The target is a PduT-like ethanolamine utilization protein from Bacillota.

Target sequence: MFRALAIVELNSIAKGMEVADIMIKTSYVEVLTIKHICPGKFMIILNGDVEELNEAVKVIIDLGGKSLIGSYVIPNIHEEIVRALNKRVICNSYDAIGIMEVSSVTMGIVSLDKALKSGTVKLVKLVLGNGIGGKSYYVLTGSVSSVEEALKSAENVIEGKKLINKVIIPSPSEELLKSVF

Starting minibinder sequence: PPLLRLQGQEYTPEQTRILLDHFRAMLARRGLRVVRRDDGRYYVVNERGEEVPLSDEVASFRQ

Folding the sequences together gives this model.
């Protein structure tokens, strides 16, 4: 069920809507998210079997043409990411939090998957694109050491200068948690 | 070449080409072929020679 995830970004909202509608109508894959994101980009997130996702991405590349910014397929996507894209995730305790801010939604999701596969942290919040200038950020919780290791793993897979900031807050204040989450 | 029509929507020549290539590749893995008939429409043919309209086969993808 949660086999792979594909992320596609386009620099045209209208073309993005057209491509998304075609893929919904013509493919076996599940469309998890379709939405515009700042600045003037469109994001499509698909979930399905790896082979079918790879074929769907080829079609999206051809249909998107010059409007395609890029695409990425993550095999064996961590289930918490799929749940966060479908539902809000709520955590009831916070030993420490780690915050990762990334300049693209694709590298945000790729690095988050790496962090969660450590198995020692939980996803508290994932924000993709809207209201933050096309960036992404996510918040992880766990012990201080677990959060440190998870964010280090995530940082190692972020390409180029796309890491904006990495922050670890041990024993985060209640006021912060209530204001942000 | 006839344009692809699915669920009352007609696709452009470029979209038709891209989507037909996609359907041919996907259906071939399942032993199915896409053919064009004299009426200008597209059909899916199984190993037993049975045919259904391509539009019906595509509609079943979401089931």
């Amino acid at each position: 069920m949660f086999r792979a995830l594909a992320i596609v970004e386009l620099n045209s909202i209208a073309k993005g809507m057209e491509v998304a509608d075609i893929m919904i109508k013509t493919s076996y894959v599940e469309v998890l998210t379709i939405k515009h994101i700042c600045p003037g980009k469109f994001m499509i997130i698909l979930n399905g079997d790896v082979e079918e996702l790879n074929e769907a991405v080829k079609v999206i590349i051809d249909l998107g043409g010059k409007s395609l910014i890029g695409s990425y397929v993550i095999p064996n996507i961590h289930e918490e990411i799929v749940r966060a894209l479908n539902k809000r995730v709520i955590c009831n305790s916070y030993d420490a939090i780690g915050i990762m801010e990334v300049s693209s939604v694709t590298m945000g999701i790729v690095s988050l998957d790496k962090a969660l596969k450590s198995g020692t942290v939980k996803l508290v919040k994932l924000v993709l694109g809207n209201g933050i200038g096309g960036k992404s950020y996510y918040v992880l919780t766990g012990s201080v050491s677990s959060v440190e290791e998870a964010l280090k793993s995530a940082e190692n897979v972020i390409e180029g200068k796309k890491l904006i900031n990495k922050v670890i807050i041990p024993s985060p204040s209640e006021e912060l948690l209530k204001s942000v989450f | 070449p006839p344009l692809l029509r699915l669920q009352g929507q007609e696709y452009t020549p470029e979209q038709t080409r891209i989507l037909l290539d996609h359907f041919r590749a996907m259906l071939a893995r399942r032993g199915l072929r896409v053919v064009r008939r004299d009426d200008g429409r597209y059909y899916v043919v199984n190993e037993r020679g049975e045919e259904v309209p391509l539009s019906d086969e595509v509609a079943s993808f979401r089931q």

Nothing here was measured in an experiment; the structures and the effects on binding are all computed predictions.

## Variant 1: Q9Y and H22N

Together, Q9Y and H22N are predicted to destabilize the complex severely. In the parent (the best design so far, here the starting one), loop residue Q9 hydrogen-bonds to target K25, while H22 in helix 1 hydrogen-bonds to target E55 and rests against V59. The variant cannot be placed reliably, so its contacts are unknown and either edit could be responsible. Both are dropped.

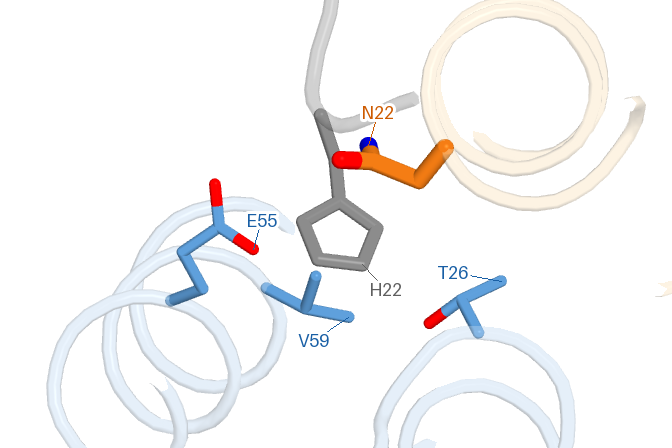
Binder edit H22N, with the old side chain in gray, the new one in orange, and target T26, E55 and V59 in blue. Dashes in these pictures mark polar contacts in a single prediction; only those that persist from model to model count as bonds in the text.

## Variant 2: R30D and F61M

R30D with F61M ranks far lower and is discarded. The parent's R30, in helix 1, lies against target Y28 and hydrogen-bonds to it, and F61 in helix 2 covers target T26, S27 and Y28. No dependable binding mode emerges after the edits. A short, negative aspartate may suit this region poorly, given the acidic target residues nearby, but its effect is not isolated.

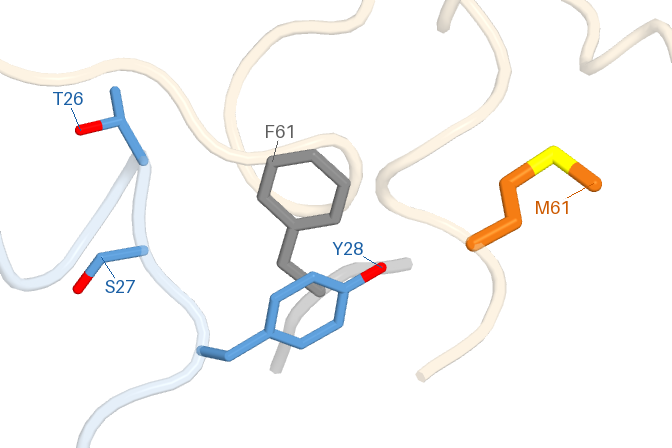
F61M beside target T26, S27 and Y28, with the variant superimposed on the parent's pose.

## Variant 3: R30A and R62E

The calculation strongly disfavors R30A with R62E, so the parent stays. Alanine removes most of the side chain that meets target Y28, and glutamate reverses the charge of a helix 2 residue that touches target I24. The variant's placement is again uncertain, leaving no new contacts to compare.

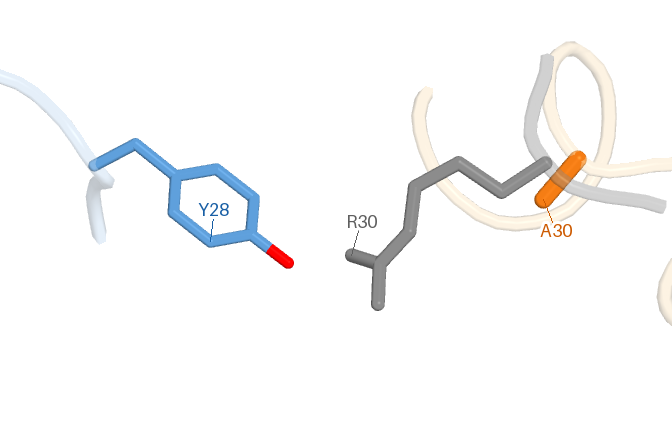
R30A next to target Y28.

## Variant 4: I18L

I18L alone is predicted to bind more weakly and is not kept. Binder I18, in helix 1, sits against target D62 and L63, whereas the leucine variant has no trustworthy pose. The two side chains match in size and are similarly hydrophobic, so shape, perhaps branching at the beta carbon, probably matters here.

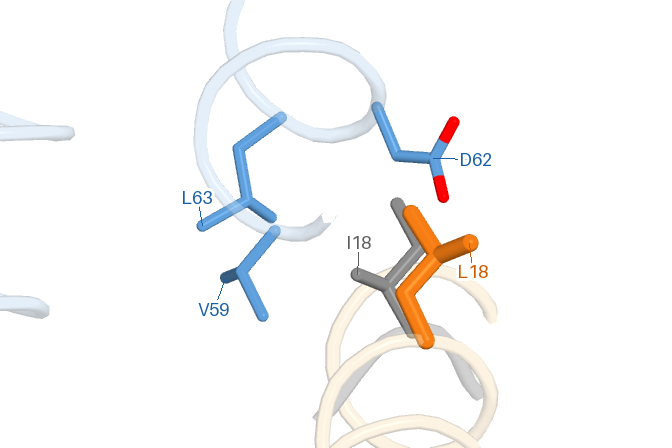
I18L with target V59, D62 and L63.

## Variant 5: H22Y, F23I, M26A and E57F

The combination of H22Y, F23I, M26A and E57F is predicted to be neutral and is not adopted. Y22 trades histidine's hydrogen bond to target E55 for one to S27, and contacts target M23, S27, E55, A56 and V59. I23 still meets target T26, but A26 only grazes target Y28, where methionine made full contact, and F57 adds just a glancing touch there.

Binder R29 and R30 gain salt bridges to target E52, while Q9 loses its bond to target K25. Gains and losses may be cancelling.

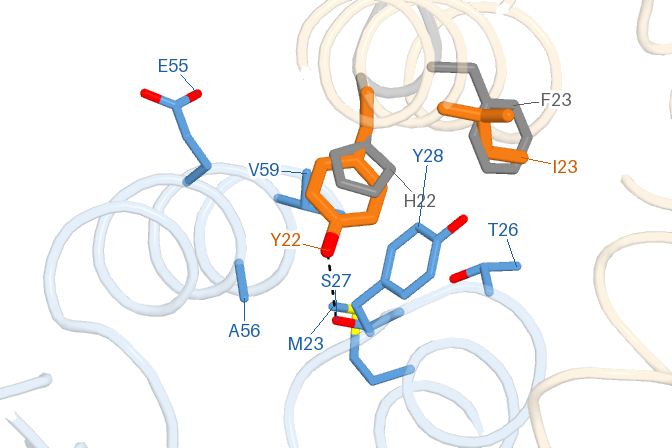
H22Y and F23I among target M23, T26, S27, Y28, E55, A56 and V59.

## Variant 6: E10L and H22Y

E10L with H22Y is predicted to stabilize the complex, making this the new parent. Loop position 10 has no lasting target contact before or after. Y22 gives up the hydrogen bond to target E55, lies across target S27, E55 and V59, and bonds to the backbone of target Y28.

Binder I18, L19 and M26 pick up target V59, T26 and E52 respectively, though Q15 loses its hydrogen bond to target E18. Tyrosine's longer reach is the likelier cause of the gain, but E10L cannot be ruled out.

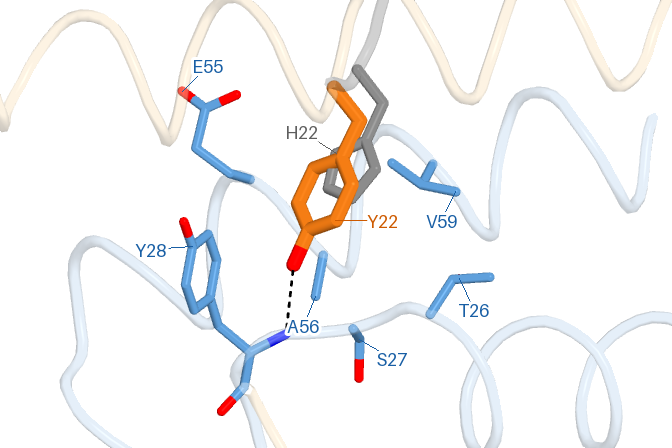
H22Y with target T26, S27, Y28, E55, A56 and V59.

## Variant 7: F23T and E57F

F23T plus E57F is predicted to be highly deleterious, and neither carries forward. In helix 1, F23 rests on target T26, whereas T23 touches and hydrogen-bonds to target Y28. Position 57 only brushes that tyrosine either way.

Binder Y22 and R29 gain some packing, but Q15 leaves target I22 and L63, and R30 loses its bond to target Y28. A new hydrogen bond may be poor compensation for a large hydrophobic ring.

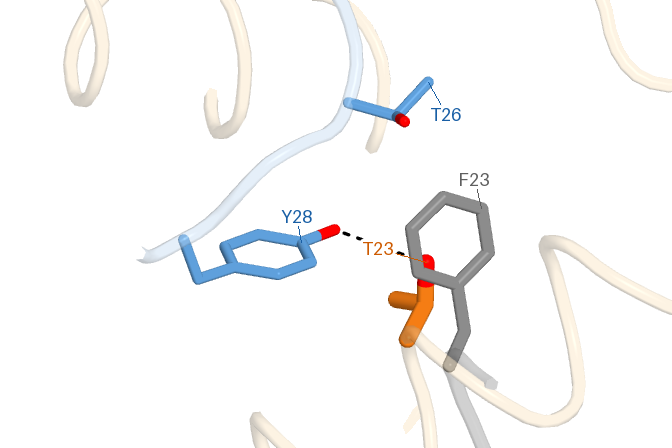
F23T near target T26 and Y28.

## Variant 8: I18A

With I18A, the design is predicted to bind much more weakly, so isoleucine stays. Alanine still touches target D62 and L63 but no longer reaches V59. Binder Q15 regains its bond to target E18 and A25 meets target E55, without making up the difference. This lone edit suggests that the patch around target V59 and L63 needs more nonpolar bulk than a methyl group.

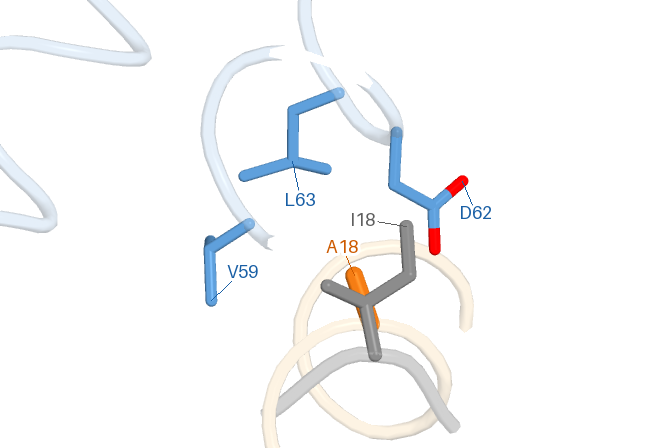
I18A facing target V59, D62 and L63.

## Variant 9: Y22F and M26R

Y22F with M26R ranks far below the parent and is rejected. F22 keeps target E55 and V59 but, lacking the hydroxyl, loses the bond to the target Y28 backbone, as well as the S27 contact. R26 stays on target Y28 and forms a salt bridge with E52, replacing methionine's packing against E52 and E55. Binder L19 also leaves target T26. The missing hydroxyl is a plausible cause, although M26R may contribute.

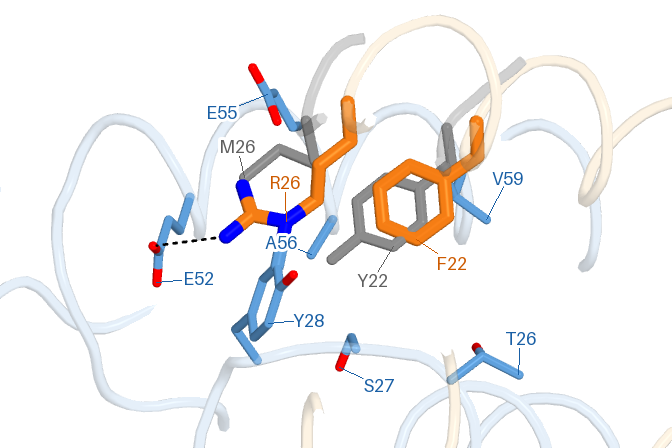
Y22F and M26R with target T26, S27, Y28, E52, E55, A56 and V59.

## Variant 10: Q7F and F23L

Q7F with F23L is disfavored by the calculation, leaving the parent unchanged. Loop position 7, previously clear of the target, now leans on target K25, but L23 hardly reaches target T26. Binder Q15 swaps its packing on target I22 and L63 for a bond to E18, and R62 engages target I24 and the M23 backbone. Losing the ring at position 23 may outweigh these peripheral gains.

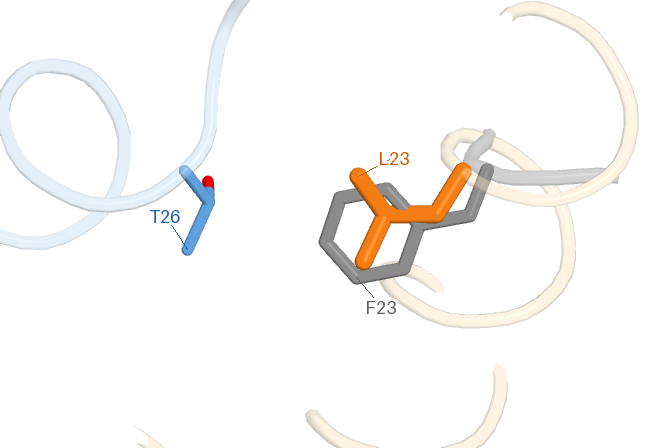
F23L beside target T26.

## Variant 11: V52I

V52I is predicted to bind more tightly and becomes the parent. This strand 3 position has no persistent target contact as either residue. The interface actually loses the bond from binder R30 to target Y28 and the contact of binder V58 with target T26, so contacts do not explain the gain. The extra carbon might improve the binder's own packing.

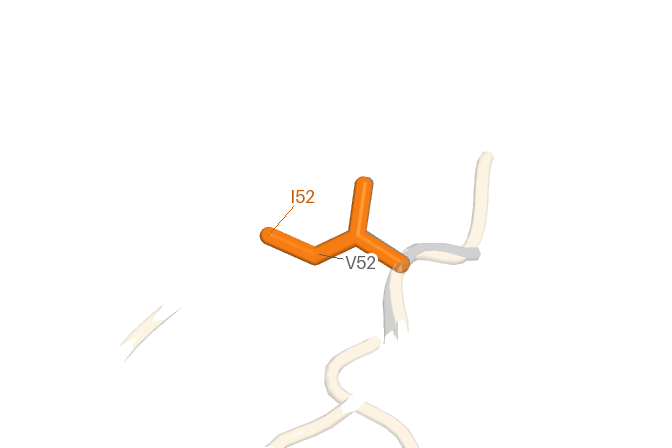
V52I, with no target residue close enough to draw.

## Variant 12: P1M, I18V, D21E and F61L

As a set, P1M, I18V, D21E and F61L are predicted to be beneficial, and all pass to the new parent. Position 1 stays off the interface. V18, beta-branched like isoleucine, retains target V59, D62 and L63. E21 brings a negative charge near target D62, which would normally be unfavorable, and L61 keeps target Y28 while giving up T26 and S27.

Binder R29 also exchanges a salt bridge with target E55 for one with D49. None of this clearly accounts for the gain, and no single edit can take the credit.

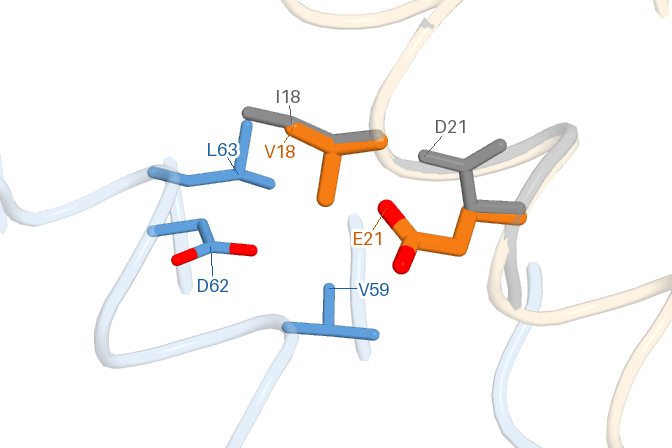
I18V and D21E with target V59, D62 and L63.

## Variant 13: V58L

V58L is predicted to destabilize the complex and is dropped. In helix 2, V58 only skims target K25 and T26, while L58 settles against target Y28. Binder R30 gains contact with that tyrosine and a salt bridge to target E52. The added contacts do not explain the decline, though the larger side chain may shift how the helix sits.

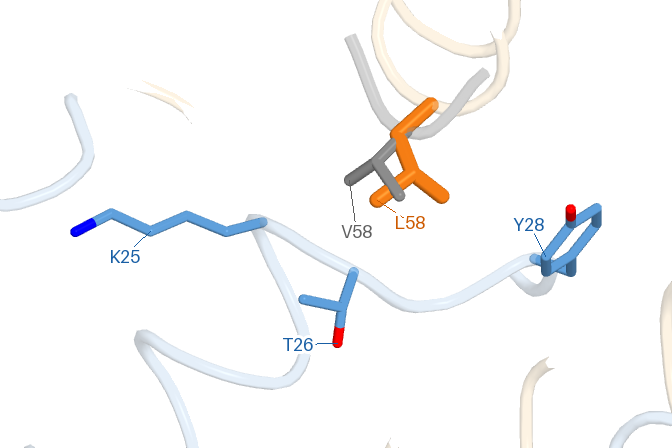
V58L near target K25, T26 and Y28, with the parent superimposed on the variant's pose.

## Variant 14: Y22H, V34I, E57V and L61F

Combining Y22H, V34I, E57V and L61F is predicted to weaken binding greatly, and the parent stands. H22 keeps target E55 and V59 but loses the packing and hydrogen bonds at S27 and Y28. V57 cannot make the bond that the parent's E57 now forms with target Y28. F61 moves from target Y28 to T26 and S27, and strand 1 position 34 remains out of contact.

Binder F23 and M26 also leave target Y28. This broad retreat from one tyrosine probably explains much of the loss.

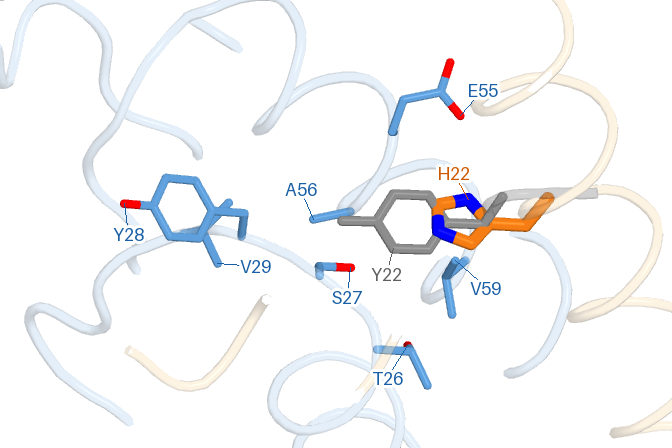
Y22H with target T26, S27, Y28, V29, E55, A56 and V59.

## Variant 15: Q9R, V18I, S55D and L61F

The variant carrying Q9R, V18I, S55D and L61F ranks lower and is not kept. R9 replaces the hydrogen bond to target K25 with a salt bridge to target D21, putting its positive charge near that lysine. I18 touches the same residues as valine, position 55 stays off the target, and F61 adds target T26 and S27 to its Y28 contact. Repulsion at position 9 could be the cost, but the edits are not separated.

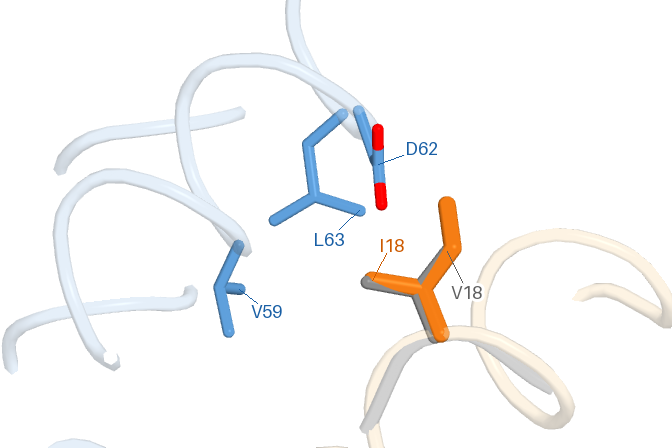
V18I against target V59, D62 and L63.

## The final design and what the target wants

The best design is variant 12, which the calculation ranks far above the start. It carries P1M, E10L, I18V, D21E, H22Y, V52I and F61L, and its interface is modelled with confidence.

Final sequence: MPLLRLQGQLYTPEQTRVLLEYFRAMLARRGLRVVRRDDGRYYVVNERGEEIPLSDEVASLRQ

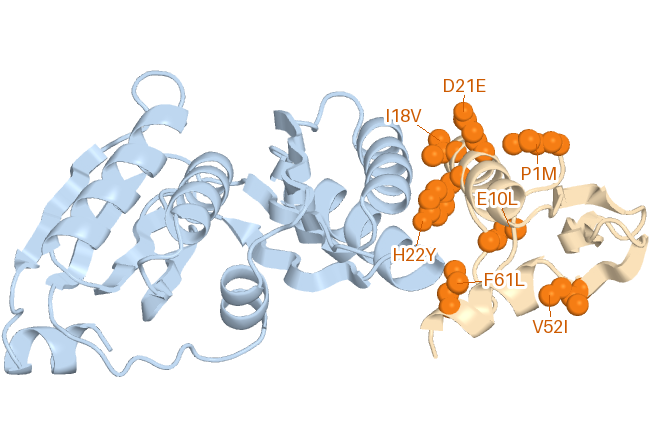
The final complex, with the target in pale blue, the binder in pale orange and side chains that differ from the start as orange spheres.

The predictions favor a binder that surrounds target Y28 and covers the neighboring helices. Tyrosine suits binder position 22, laying its ring on target E55 and V59 while hydrogen-bonding to S27 and the Y28 backbone. Binder F23, M26 and L61 give that target tyrosine a hydrophobic surround, and E57 adds a hydrogen bond. At position 18, the calculation favors beta-branched valine or isoleucine against target V59 and L63. Binder L19 covers target I22 and T26, neutral Q9 bonds to target K25, and positive R29 meets the acidic target residues D49, E51 and E52.

The predictions argue most directly against alanine or leucine at binder position 18 and leucine at 58. From combined edits only, they also discourage removing the hydroxyl at 22 or the ring at 23, shortening R30, and placing arginine near target K25. Extra contacts alone do not ensure a higher rank, and positions away from the interface, such as 52, are worth varying too.